The target is a DUF3859 domain-containing protein: MAKRSPVVEMTSYGIYKEWDSKSKHLPKIQEFTTKVPADEEIEFGFIVNIKKAKGEVIEFCIAHPGVKGKKGQTLEPFCGDLHVGSNDWDFYLGDTIQLLDPVDGFESNIGKWRMTITLNDKVIAEKTFDVYARDEGEFWKKRGF

The starting design is a 63-residue minibinder: MIYVIIRVDGDIYTFDFYDDDDGRVAKIQAPPDDANYYVDDDYFYFRSDNHAVYIRDRDDDDD

Every structure and outcome here comes from comparing computer predictions of the complex, and none has been measured.

## Variant 1: positions 29 and 55

With p.Gln29Arg and p.Ile55Leu in the binder, predicted binding stays put. Arg29 keeps the backbone hydrogen bonding to the target's Cys79 and adds a salt bridge to its Glu76. Leu55 meets the same hydrophobic target residues as isoleucine: Leu82, Trp89 and Phe91. The extra bridge brings no net gain, so the starting sequence remains the working design.

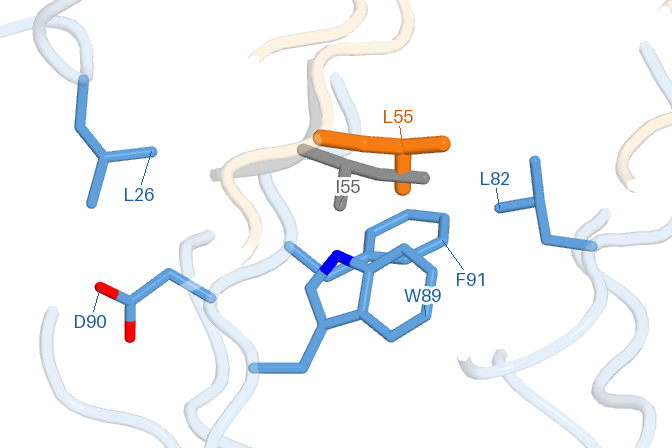
The p.Ile55Leu swap near target Leu82, Trp89 and Phe91, with the old side chain gray, the new one orange and target residues blue. The close-ups each come from a single predicted structure, whose polar contacts are dashed; the text follows the consensus of the predictions, so the two can differ.

## Variant 2: positions 45 and 52

When p.Tyr45Phe and p.Ala52Thr are introduced, modelled binding holds steady. Phe45 still lies against the target's Trp19 and also reaches Ser21, while Thr52 adds contact with target Trp19 and Tyr92. Elsewhere, the binder's Tyr38 lets go of target Lys24, so gains and losses may cancel. Neither swap is kept.

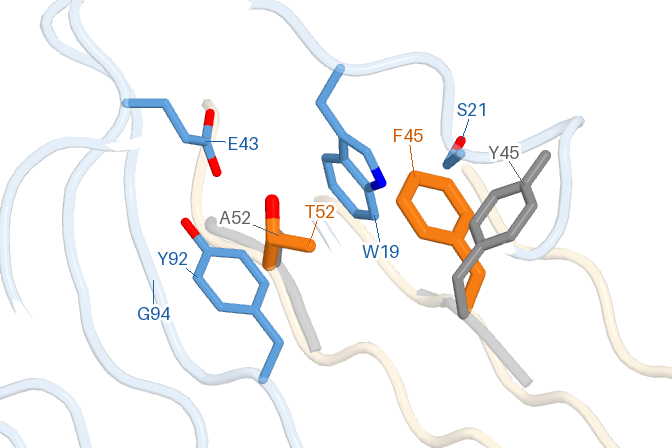
The p.Tyr45Phe and p.Ala52Thr swaps beside target Trp19, Ser21 and Tyr92.

## Variant 3: positions 50 and 51

The variant carrying p.Asn50Arg and p.His51Asn behaves as an improved binder in the prediction. Arg50 preserves the backbone bonds to target Thr96, and its long, positive side chain reaches Leu75 and forms a salt bridge with Asp95. The smaller Asn51 still touches target Phe78 and hydrogen bonds to Asp95. The new charge pair is a plausible cause, though the swaps arrive together. Both enter the working design.

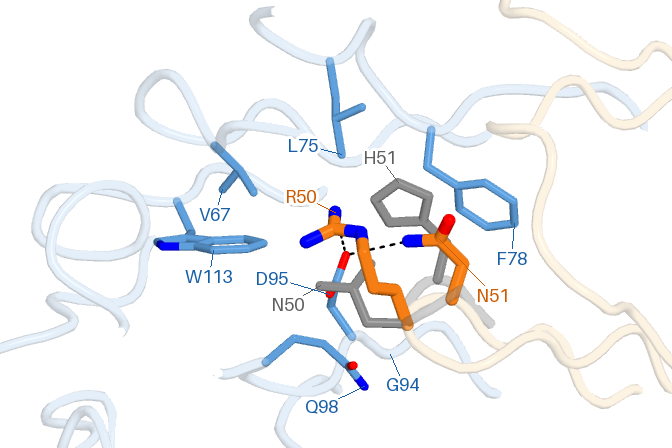
The p.Asn50Arg and p.His51Asn swaps around target Leu75, Phe78 and Asp95.

## Variant 4: positions 43 and 55

The predicted effect of p.Tyr43Leu and p.Ile55Met, judged against the working design, is neutral. Leu43 takes over tyrosine's contact with target Lys24, although the binder's Asp40 loses its salt bridge to that lysine. Met55 covers the same hydrophobic patch as isoleucine, suggesting that this site accepts several nonpolar shapes. The working design is unchanged.

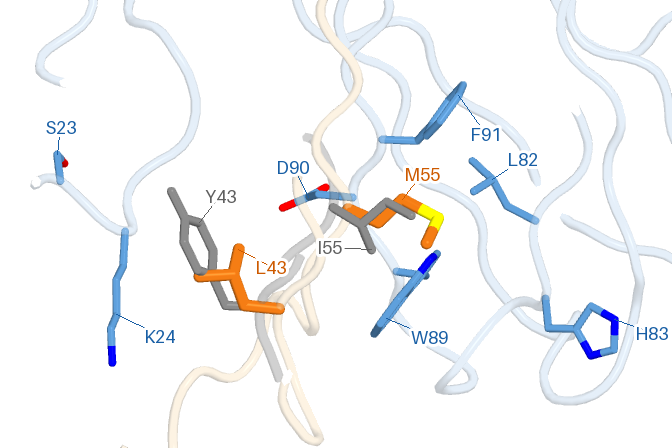
The p.Tyr43Leu and p.Ile55Met swaps with target Lys24, Leu82, Trp89 and Phe91.

## Variant 5: positions 55 and 59

With p.Ile55Leu and p.Asp59Arg, predicted binding goes down. Leu55 again keeps isoleucine's partners. In the loop, Asp59 only grazes target Ser86 and Asp88, and arginine only grazes Asp88. Leucine's earlier neutral showing casts some suspicion on the arginine, but the contacts do not explain the drop. Both swaps are dropped.

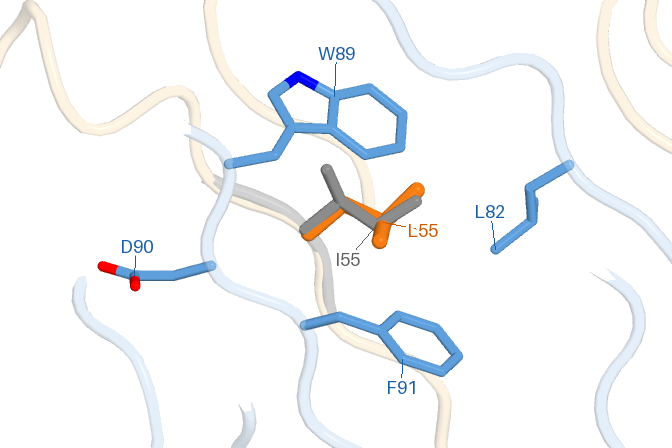
The p.Ile55Leu swap among target Leu82, Trp89 and Phe91.

## Variant 6: positions 40 and 57

When p.Asp40Tyr and p.Asp57His go in, modelled binding declines. Tyr40 gives up the salt bridge to target Lys24 and finds no lasting partner, and the binder's Tyr38 slips off that lysine too. His57 trades a hydrogen bond with target Ser86 for one with Trp89, also touching Gly85 and Ser86. Variant 4 lost the same bridge without harm, so that loss alone is an unlikely explanation. Both aspartates stay.

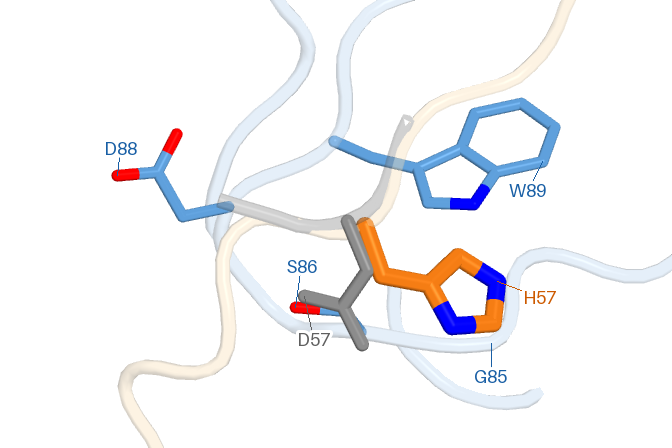
The p.Asp57His swap next to target Gly85, Ser86 and Trp89.

## Variant 7: positions 45 and 59

The p.Tyr45Leu and p.Asp59Asn variant is predicted to match the working design. Leu45 holds the contact with target Trp19 and adds Ser21, as phenylalanine did, so an aromatic ring seems optional here. Asn59, like the aspartate it replaces, hardly meets the target. Neither is carried forward.

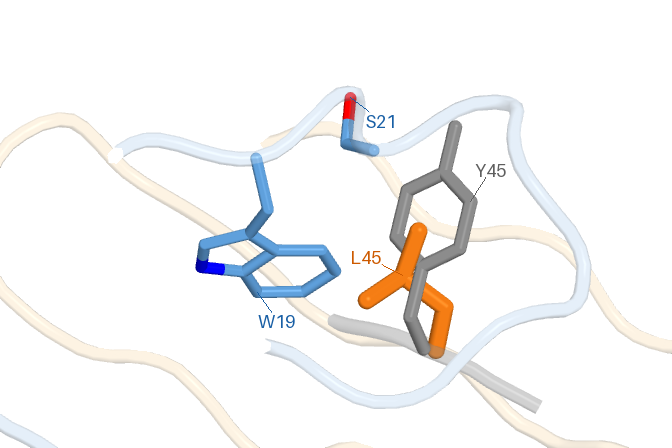
The p.Tyr45Leu swap beside target Trp19 and Ser21.

## Variant 8: positions 28 and 47

The effect of p.Ile28Leu and p.Arg47Phe is a reduction in computed binding. Leu28 sits against target Phe60 and Phe78, just as isoleucine does. Phe47 still touches target Trp19 and adds Ser21, but cannot replace arginine's salt bridge to Glu43. The lost charge pair may matter, as may removing isoleucine's strand-favoring branched shape. Both swaps are set aside.

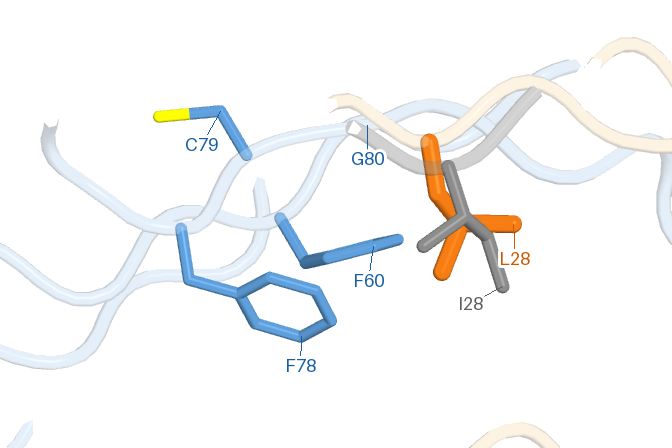
The p.Ile28Leu swap with target Phe60 and Phe78.

## Variant 9: positions 51 and 54

With p.Asn51His and p.Tyr54Arg, predicted binding falls. The restored His51 makes the same contacts as asparagine. Tyr54 lies among the target's Trp19, Leu26, Pro27 and Tyr92; arginine loses Pro27 and instead hydrogen bonds to the backbone of Ser21 and Ser23. A charge may be a poor fit in this largely nonpolar cluster, though its effect is not isolated. The working design stands.

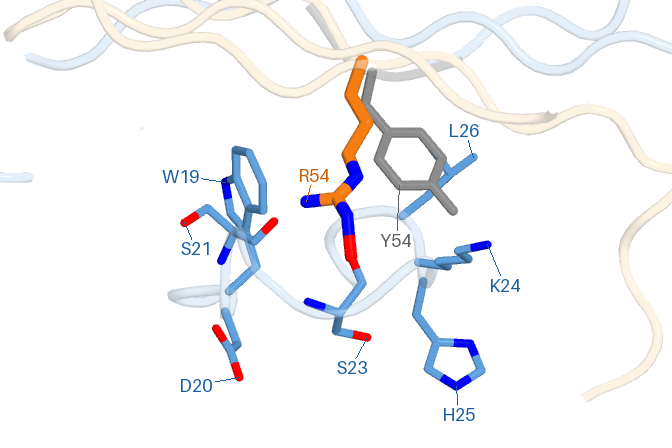
The p.Tyr54Arg swap near target Trp19, Ser21, Ser23 and Leu26.

## Variant 10: positions 54 and 55

When p.Tyr54Ile and p.Ile55Ala are introduced, modelled binding improves. Ile54 keeps all of tyrosine's partners with a compact, nonpolar side chain well suited to a strand. Ala55 still touches target Trp89 and Phe91 but no longer reaches Leu82, which the binder's Ala26 and Phe44 now contact. Smaller side chains may let the surfaces settle together more comfortably. The working design takes both swaps.

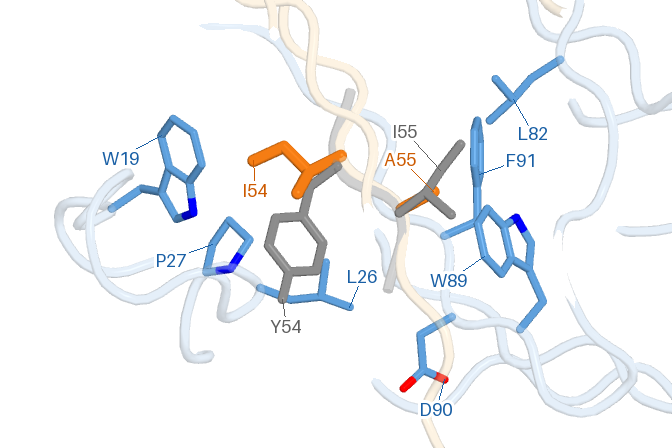
The p.Tyr54Ile and p.Ile55Ala swaps among target Trp19, Leu26, Pro27, Trp89 and Phe91.

## Variant 11: positions 30 and 50

The variant with p.Ala30Pro and p.Arg50Asn behaves as a severely compromised binder in the model. Pro30 loses alanine's contact with target Phe78, and Asn50 gives up arginine's salt bridge to Asp95 and hydrogen bond to Asn109.

The strand pairing also shifts: the binder's Arg24 leaves target Asp81 and His83, whose backbones now bond with binder Ile5 and Tyr3. Proline lacks a backbone NH and often disrupts strands, so it could drive this rearrangement while the lost arginine adds to the cost. Neither swap is kept.

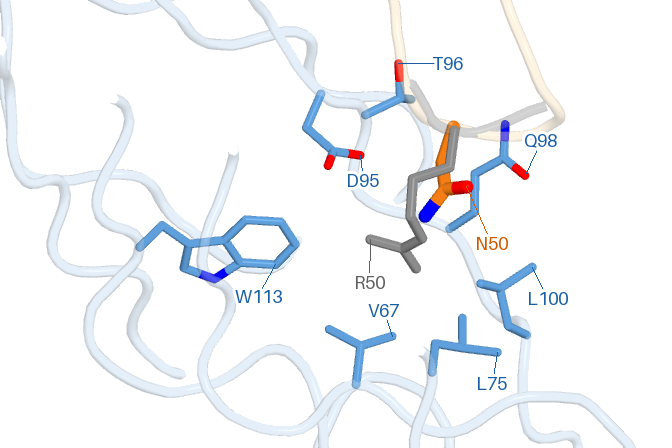
The p.Arg50Asn swap near target Asp95, Thr96 and Gln98.

## Variant 12: positions 48 and 52

The predicted effect of p.Ser48Thr and p.Ala52Thr is an improvement. Neither serine nor threonine at loop position 48 has a consistent target partner. Thr52, like alanine, touches target Tyr92 and pairs with the backbone of Gly94. Farther away, the binder's Arg58 gains a hydrogen bond to target Thr11.

These contacts explain little. Threonine may steady the strand, but Thr52 was part of a neutral pair in variant 2, so any benefit may depend on its surroundings. Both swaps join the working design.

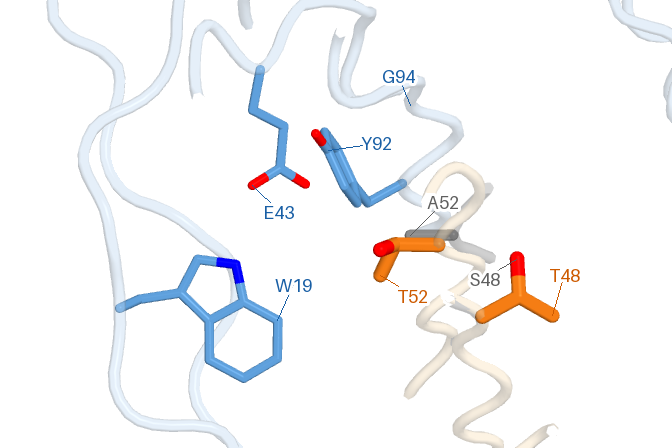
The p.Ser48Thr and p.Ala52Thr swaps, shown with target Trp19, Tyr92 and Gly94.

## Variant 13: positions 28 and 55

With p.Ile28Met and p.Ala55Asn, predicted binding goes down. Met28 keeps target Phe60 but exchanges Phe78 for Leu82. Asn55 retains alanine's contacts and adds a hydrogen bond to target Trp89, which may not repay the cost of placing a polar amide in a hydrophobic patch. Either swap could be responsible, and neither is adopted.

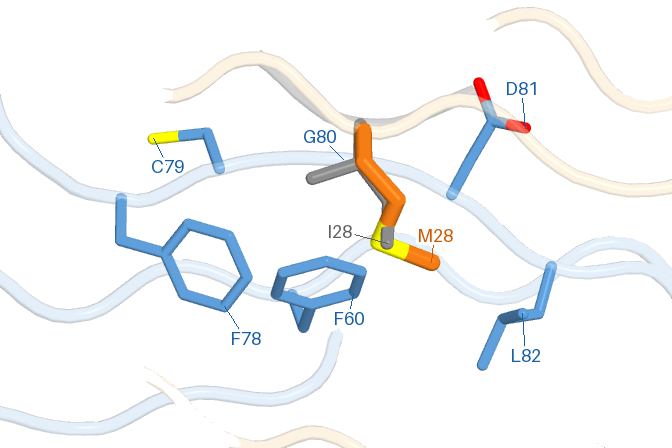
The p.Ile28Met swap with target Phe60, Phe78 and Leu82.

## Variant 14: positions 27 and 29

When p.Lys27Arg and p.Gln29Glu go in, modelled binding holds steady. Before and after, these positions bond through their backbones to target Asp81 and Cys79, respectively. Such pairing depends little on the side chain, which probably explains the tolerance despite a few contacts lost elsewhere. The working design stays as it is.

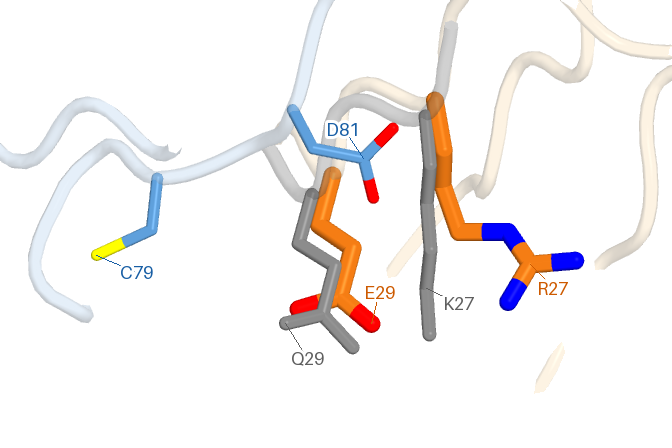
The p.Lys27Arg and p.Gln29Glu swaps alongside target Cys79 and Asp81.

## Variant 15: positions 25 and 29

The p.Val25Ile and p.Gln29Glu variant is predicted to be equivalent to the working design. Ile25 preserves valine's backbone pairing with target His83, and Glu29 again pairs with Cys79. Position 29 has now held neutral, positive and negative side chains in variants with no clear change. Neither swap is retained.

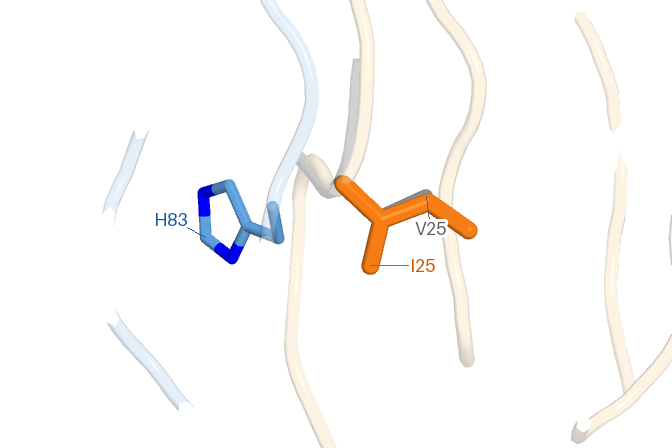
The p.Val25Ile swap beside target His83.

## Variant 16: positions 49 and 58

The computed effect of p.Asp49Asn and p.Arg58His is neutral. Asn49 loses the salt bridge to target Lys70 but keeps a backbone bond to Gln98. His58 replaces the salt bridge to target Asp90 with a hydrogen bond and loses contact with Thr11. It also removes a positive charge near the target's Lys51, which may offset those losses. The swaps are not carried forward.

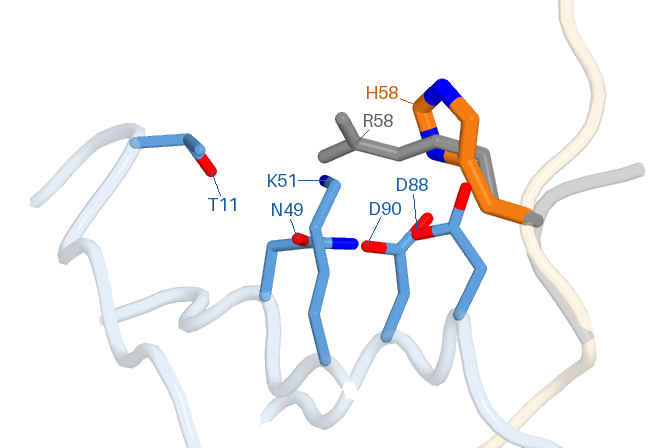
The p.Arg58His swap among target Thr11, Lys51, Asp88 and Asp90.

## The final design

The best design is variant 12, which carries p.Ser48Thr, p.Asn50Arg, p.His51Asn, p.Ala52Thr, p.Tyr54Ile and p.Ile55Ala. It is predicted to bind far better than the start, with a confidently modelled interface.

Its sequence is: MIYVIIRVDGDIYTFDFYDDDDGRVAKIQAPPDDANYYVDDDYFYFRTDRNTVIARDRDDDDD

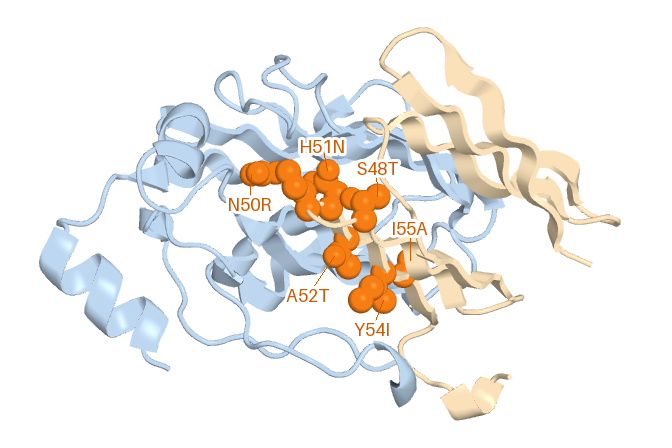
The final complex, with the target pale blue, the binder pale orange and side chains that differ from the start as orange spheres.

## What this target wants

The predictions favor a binder that pairs backbone to backbone with two target strands. Binder positions 25, 27 and 29 follow the target from His83 to Cys79, and tolerate the side chains tried. Positions 50 to 58 follow it from Thr96 to Asp88.

Hydrophobic side chains fill in around that framework. Binder Ile28, Ala30, Phe46 and Val53 gather at target Phe78, with Ile28 and Val53 also meeting Phe60. The favored combination at 54 and 55 is compact and nonpolar: isoleucine against target Trp19, Leu26, Pro27 and Tyr92, and alanine against Trp89 and Phe91.

Among polar residues, the models favor Arg50 with Asn51 at the target's Asp95, threonines at 48 and 52, and keeping Arg47 opposite target Glu43. Other salt bridges seem more negotiable.

Since the swaps came in pairs, the warnings are provisional. The predictions argue most strongly against proline at 30 combined with loss of Arg50. They also discourage replacing Ile28, putting a charge at 54 or a polar group at 55, adding rings at 40 and 57 together, and arginine at 59.